# Reshaping a minibinder for AmmeMemoRadiSam system protein A

The target is AmmeMemoRadiSam system protein A from the DPANN group.

Target sequence: MNEKEKKELPKLARKAIEGFLKGEKVSYEKSKEKKGVFITLTKKGELRGCIGTLEPEEIHKAVVEKAIGAAFYDPRFEPVTEDELKDIQIEVSLLTKPEKCEIKDIKKGDGVIIKYGYQTATFLPQVWEDLKTKEEFMGHLCMKAGLEKDFWKTGKLKVQKYKAEKIKE

Starting minibinder: SEERRKKLFNQLLSKLKSLVESGEASEDEIIRQLFKILEVAKGNKEMMKELMEFVKSLDPEIRKIFLKVKKYFYV

Co-folded model of the target and the binder:
């Protein structure tokens, strides 16, 4: 997907949200690629919604579905209203396929998935902006998975990492 | 299964309230319980609304901890 095609993704996301508010389905051509996709909505610099999938999906379909999810079905927030749309910024994140790694291979800016038995959690790369050290990042990620804060030091986690390409409006 | 999920949510919410009221819980303990209850409430509007109403009633310092955790809970 070239840079011109990527720049259209936030516009497609906005059209999907606008269409949903009007009860209309947005039309789009299928993309040639599949990736994990996250849609992040912010309002005046604060998180307003964030929904996505790590599973590779056709990118245009995922952008439309996850934009609607982030705007109207993120359980942390009230549904977006028509009046707020002008104040909302849209960011599309295209994810690489997660690859197995060791804790030592995790670097600032990586998306990380951990697993221990049935306990699993992920943080997107943007979480490093708030949890700036590996100690903090991995500790909170363990707690998100229902594990003790220091569990990542035991060597018992299965770990994967991925990258996100962010495309802002 | 939704009945069991609601029962678990109520238990976790009650535990979270007790931890906050005791004043003895560490920030890490509060964060871990917040992640647990958020995972149980995920995808259920009524549970999320009830949790958010409780969060709005919290002292500003404790509410700040919740807002920090909420930033990381996006799935």
């Amino acid at each position: 997907m070239n840079e011109k095609e990527k720049k259209e993704l936030p516009k497609l996301a906005r059209k999907a949200i606008e269409g949903f508010l009007k009860g209309e389905k947005v039309s789009y051509e299928k993309s040639k690629e599949k990736k994990g996709v996250f849609i992040t909505l912010t309002k005046k610099g604060e998180l307003r919604g964030c929904i996505g999938t790590l599973e590779p999906e056709e990118i245009h379909k995922a952008v439309v579905e996850k934009a609607i999810g982030a705007a109207f079905y993120d359980p942390r927030f009230e549904p977006v209203t028509e009046d707020e749309l002008k104040d909302i910024q849209i960011e599309v994140s295209l994810l690489t396929k997660p690859e197995k790694c060791e804790i030592k291979d995790i670097k600032k800016g990586d998306g990380v998935i951990i697993k221990y038995g049935y306990q699993t959690a992920t943080f997107l790369p943007q979480v490093w902006e708030d949890l700036k050290t590996k100690e903090e990042f991995m500790g909170h990620l363990c707690m998100k998975a229902g594990l003790e804060k220091d569990f990542w030091k035991t060597g018992k986690l299965k770990v994967q990492k991925y990258k996100a390409e962010k495309i802002k409006e | 299964s939704e009945e069991r999920r609601k029962k678990l949510f109520n238990q976790l919410l009650s535990k979270l309230k007790s931890l906050v009221e005791s004043g003895e819980a560490s920030e890490d303990e509060i964060i871990r319980q917040l992640f647990k209850i958020l995972e149980v409430a995920k995808g259920n509007k009524e549970m999320m609304k009830e949790l958010m109403e409780f969060v709005k009633s919290l002292d500003p310092e404790i509410r700040k901890i919740f807002l920090k955790v909420k930033k990381y809970f996006y799935v």

All structures and binding effects here are computed predictions, not laboratory measurements.

## Helix 2 and the C-terminal end

The first mutant carries F35D in binder helix 2, where the phenylalanine rests against target M143 and K144. Predicted binding is far weaker, so the starting design remains the parent, the sequence on which new mutants are built. The mutant cannot be placed reliably on the target, probably because burying a carboxylate against methionine and the hydrocarbon part of lysine is costly.

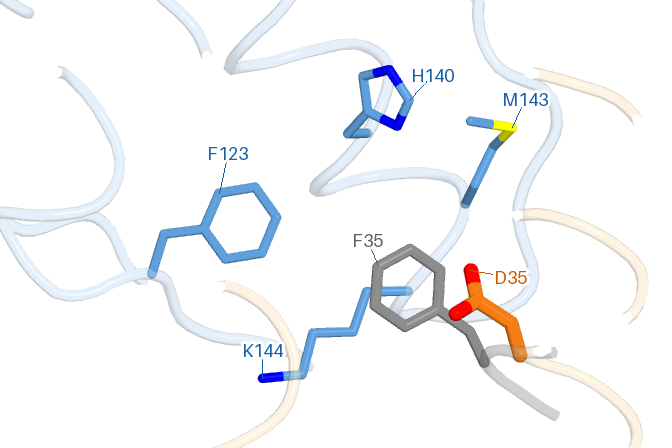
F35D beside target M143 and K144, with the old side chain in gray, the new one in orange and target residues in blue. The close-ups each come from a single predicted structure, whose polar contacts are dashed; a bond that most other predictions lack is treated as absent in the text.

F35A changes the same contact and comes with G43R, at a loop glycine that grazes target P75. The pair is predicted to be neutral and is not kept. Binder A35 only brushes target M143 and K144, and R43 does no more with target P75. The trouble with aspartate therefore seems to be its charge more than the missing ring.

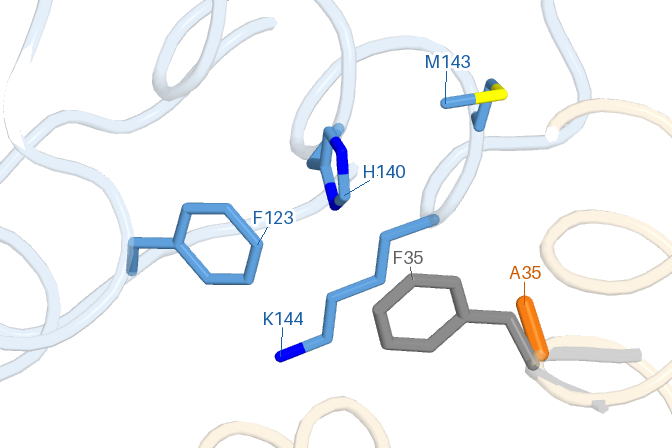
F35A with target F123, H140, M143 and K144.

The next mutant combines E61K, K70R, Y72Q and Y74V. Binder E61 has no stable partner, K70 lies against target R76 and F77, and Y74 meets target C50 and L124. Binder Y72 sits among target F123, V127, D130 and L131, its backbone hydrogen-bonded to K144. Predicted binding is essentially unchanged, and the parent stays. Q72 gives up target V127 and D130 but hydrogen-bonds to H140, R70 adds a backbone bond to target R76, and V74 also reaches target F38. Gains and losses may cancel.

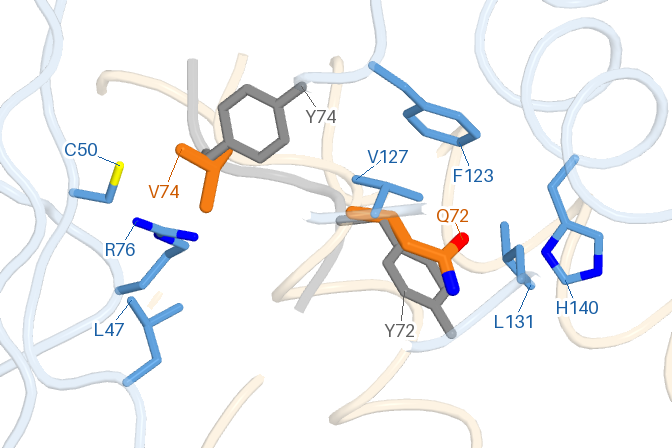
Y72Q and Y74V among target C50, F123, V127, L131 and H140.

## Helix 3 and the target loop around P75

K45R replaces a helix 3 lysine that has no lasting contact with the target. It is predicted to improve binding, and this mutant becomes the parent. The arginine hydrogen-bonds to the backbone of target F72 and F77 and leans on P79. Since the charge is the same, the likely advantage is the guanidinium group, which can bridge backbone carbonyls in a way that lysine's small amine does less readily.

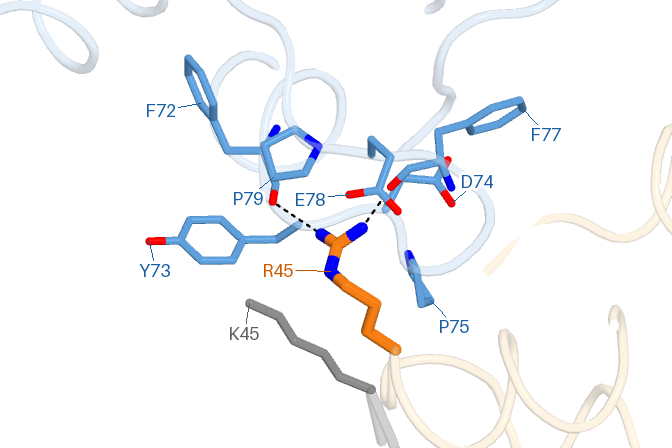
K45R beside the target stretch from F72 to P79.

D28E and R45E come next. Binder D28 touches target M143 and forms a salt bridge with K149, while R45 holds the backbone just described. The pair is expected to reduce affinity and is dropped. E28 keeps the salt bridge but leaves target M143, and E45 finds no stable partner. Glutamate cannot donate hydrogen bonds to carbonyls, a plausible cause, although D28E may contribute.

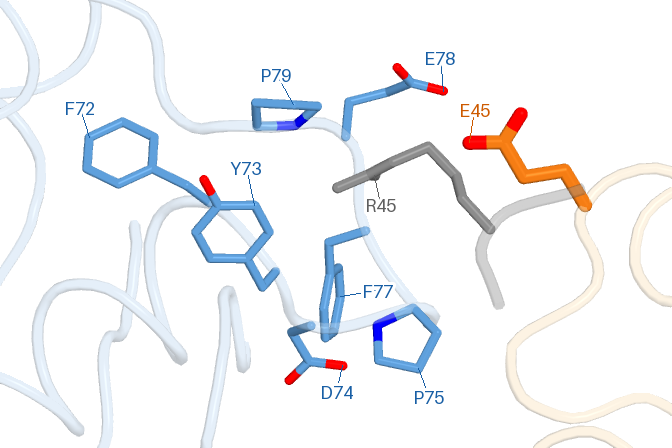
R45E with target F72, F77 and P79.

G43A and K49R alter the glycine near target P75 and a helix 3 lysine with no regular partner. Predicted binding is stronger, and both are carried forward. R49 forms a salt bridge with target E78, binder K70 gains a backbone hydrogen bond to target R76, and A43 still only skims target P75. The new charge pair is an appealing explanation, but alanine might also stiffen the binder loop.

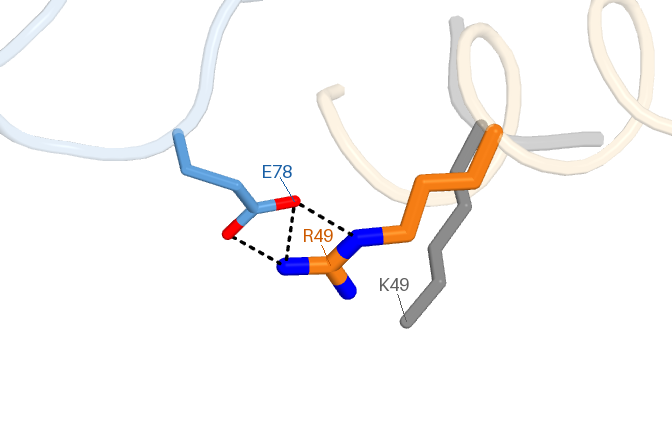
K49R and target E78.

## The hydrophobic patch and its flanking contacts

M48H, Y72L, F73W and Y74N are made together. In the parent, M48 touches target P75 and R76, Y72 covers target F123, V127 and L131, and F73 rests on target K144. Binder Y74 contacts target C50, L124 and Q126, with hydrogen bonds to Q126 and K144. The combination is predicted to be beneficial and becomes the parent.

L72 keeps the hydrophobic patch, adding target H140 and a backbone bond to K144. W73 lies on target P75 and R76, its backbone bonded to R76, while H48 retains only P75. Binder N74 hydrogen-bonds to target K144, and binder K68 to target H140. The C-terminal end may simply fit better as a whole, and no single substitution can be credited.

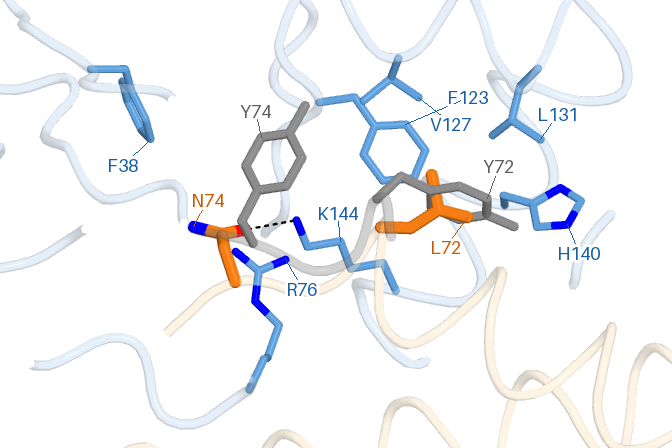
Y72L and Y74N with target F123, V127, L131, H140 and K144.

Another mutant brings D28K, R32Q, R45L and R49K. Binder D28, R32 and R49 form salt bridges with target K149, E148 and E78, respectively, and R45 bonds to the backbone of target F72, D74 and F77. It is predicted to impair binding severely and is discarded. No dependable binding geometry emerges. Likely reasons are that K28 would face a like charge, Q32 cannot form a salt bridge, and leucine's side chain offers no hydrogen bonds.

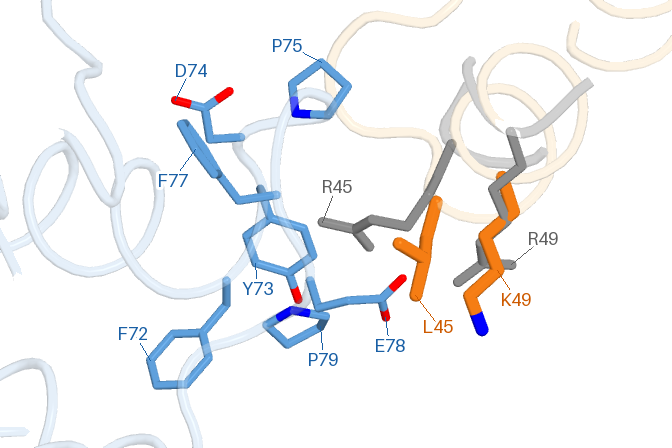
R45L and R49K beside target residues F72 through P79.

R49T, L72I, N74Q and V75S change the binder residues that meet target E78, the hydrophobic patch, K144 and P75, respectively. This mutant is inferior by the score, so the parent stands. T49 loses the salt bridge, and I72 stays on the patch without the backbone bond to target K144. Q74 moves to target L47 and R76, while S75 lies loosely near target L124, Q126 and V127. Binder R45 and K68 also shed hydrogen bonds, suggesting a general loosening of polar contacts.

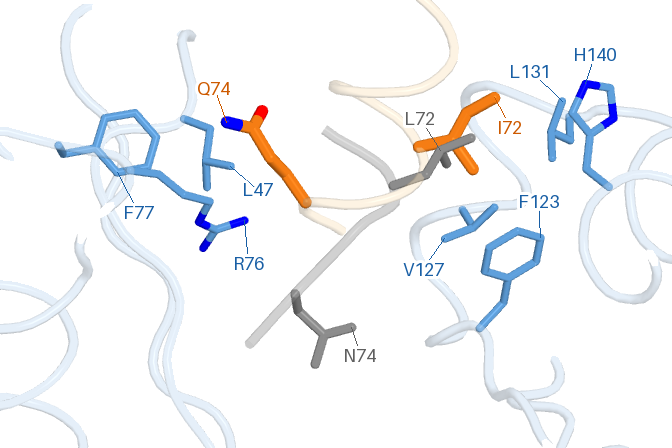
L72I and N74Q among target L47, R76, F123, V127, L131 and H140.

I31T is paired with K42R. Binder I31, in helix 2, nestles against target H140 and M143, whereas K42 just reaches target P75. Predicted binding is weaker, and neither is kept. T31 holds only target M143, R42 has no stable contact, and binder K68, W73 and N74 lose hydrogen bonds, although V75 gains one to target K144. A smaller, more polar residue at 31 probably supports this region less well, but its effect is not isolated.

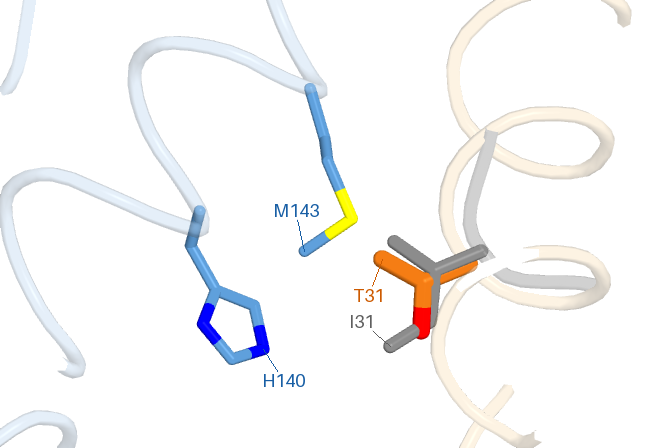
I31T with target H140 and M143.

## Positions outside the main contacts

F66Y adds a hydroxyl to a helix 4 residue that makes no sustained contact with the target. It is expected to enhance affinity and joins the parent. Y66 does not engage the target either, though binder K70 picks up packing against target F77. An indirect effect on helix 4 is possible, but the contacts do not really explain the result.

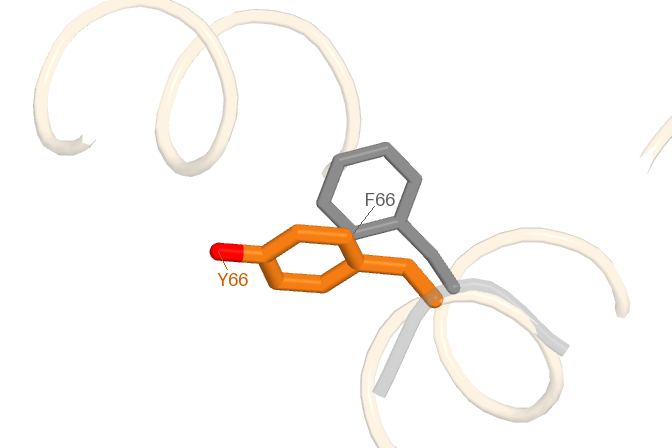
F66Y, with no target residue near enough to be drawn.

K15E changes a helix 1 lysine without a target partner, and the accompanying A43G restores glycine where alanine skims target P75. Together they are predicted to be deleterious and are not retained. Neither position changes its own contacts, but the C-terminal end rearranges: L72 leaves target H140, W73 switches its backbone bond from target R76 to K144, and N74 trades target K144 for the backbone of C50. Loop flexibility or altered charge could be responsible.

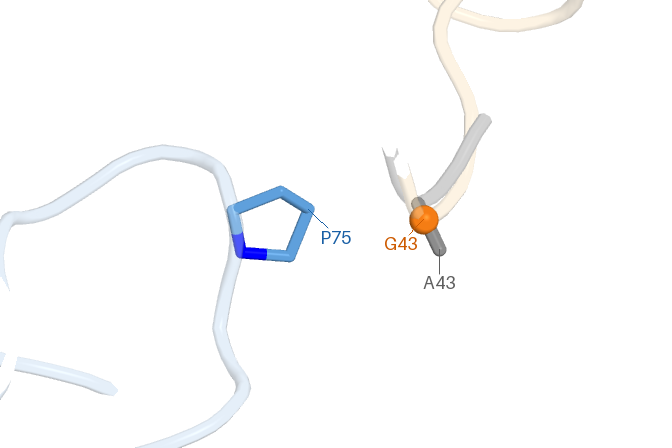
A43G near target P75.

## Side chains across the helices

R32H, K42R, R45Y and L72F are combined. In the parent, R32 contacts target M143 and pairs with E148, K42 grazes target P75, R45 grips the target backbone, and L72 occupies the hydrophobic patch. Predicted binding is much weaker, and the mutant is set aside. H32 touches target E148 without a salt bridge, R42 remains peripheral, and Y45 lies on target P75 and E78 without the backbone bonds. Binder F72 keeps the patch, but K68 loses target H140. The lost arginine interactions look like the main cost, though the larger ring at 72 may play a part.

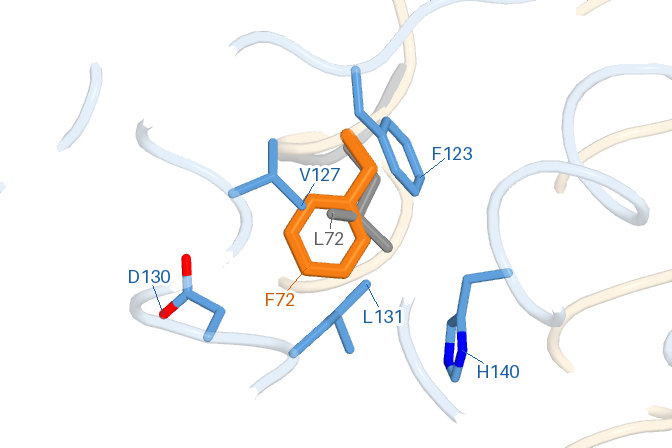
L72F among target F123, V127, D130, L131 and H140.

Q11E puts a charge on a helix 1 position that does not engage the target. Expected affinity is about the same, and the parent is unchanged. E11 also lacks a partner, which probably explains the tolerance, even though binder L72 slips away from target V127.

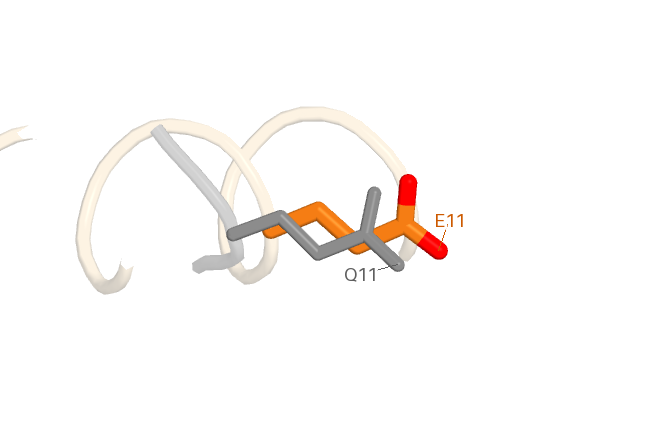
Q11E, with no target residue within drawing range.

R45E now appears alone, replacing the arginine that rests on target P79 and bonds to the backbone of F72, D74 and F77. It is predicted to impair binding, so arginine stays. E45 merely touches target P75, while binder R49 loses its salt bridge to target E78 and K70 loses target F77. This isolates position 45 and suggests that its hydrogen bonds also hold neighbouring contacts in place.

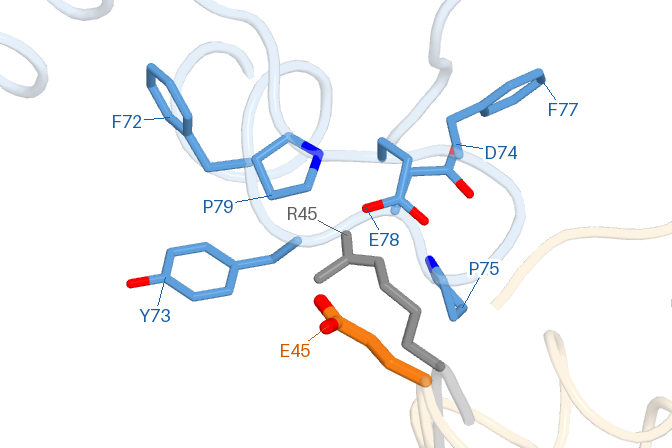
R45E beside target F72, D74, P75, F77 and P79.

K70R alters a lysine that lies against target R76 and F77 and hydrogen-bonds with R76. The substitution is predicted to be neutral and is not adopted. R70 preserves the bonds to target R76 but leaves F77. Unlike at position 45, lysine is already engaged here, so arginine apparently has little to add.

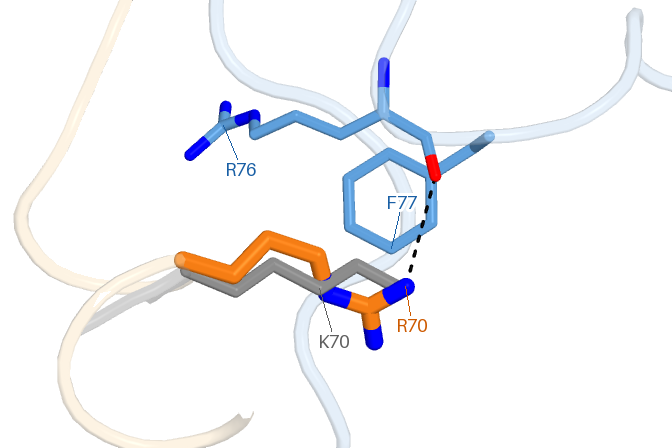
K70R with target R76 and F77.

## The interface as a whole

The best design is the parent established by F66Y, and its predicted binding is far stronger than that of the starting sequence. It carries G43A, K45R, M48H, K49R, F66Y, Y72L, F73W and Y74N.

Final sequence: SEERRKKLFNQLLSKLKSLVESGEASEDEIIRQLFKILEVAKANREMHRELMEFVKSLDPEIRKIYLKVKKLWNV

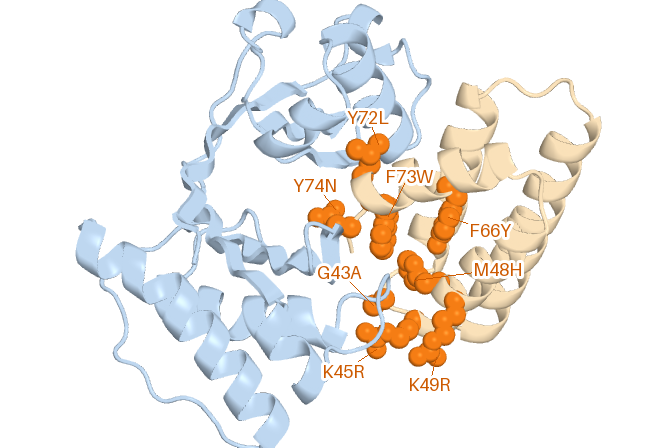
The final complex, with the target in pale blue, the binder in pale orange and side chains that differ from the start as orange spheres.

Along the target stretch from F72 to P79, the predictions favor arginine at binder position 45 to donate hydrogen bonds to the backbone. This is the best-supported preference. They also favor R49 opposite target E78, although it never changes alone, and accept lysine or arginine at 70.

On the target patch of F123, V127 and L131, the favored arrangement is leucine at binder position 72, in combination with H48, W73 and N74. Near target H140 and M143, the predictions lean toward hydrophobic I31 and a nonpolar residue at 35, where even alanine appears tolerable. Binder D28 and R32 complement the charges of target K149 and E148. Outside the main contacts, Y66 and possibly A43 help for reasons that remain unclear.

The predictions argue most directly against acidic residues at binder positions 35 and 45. They also disfavor combinations that remove the salt bridges, put leucine or tyrosine at 45, or make position 31 smaller and more polar.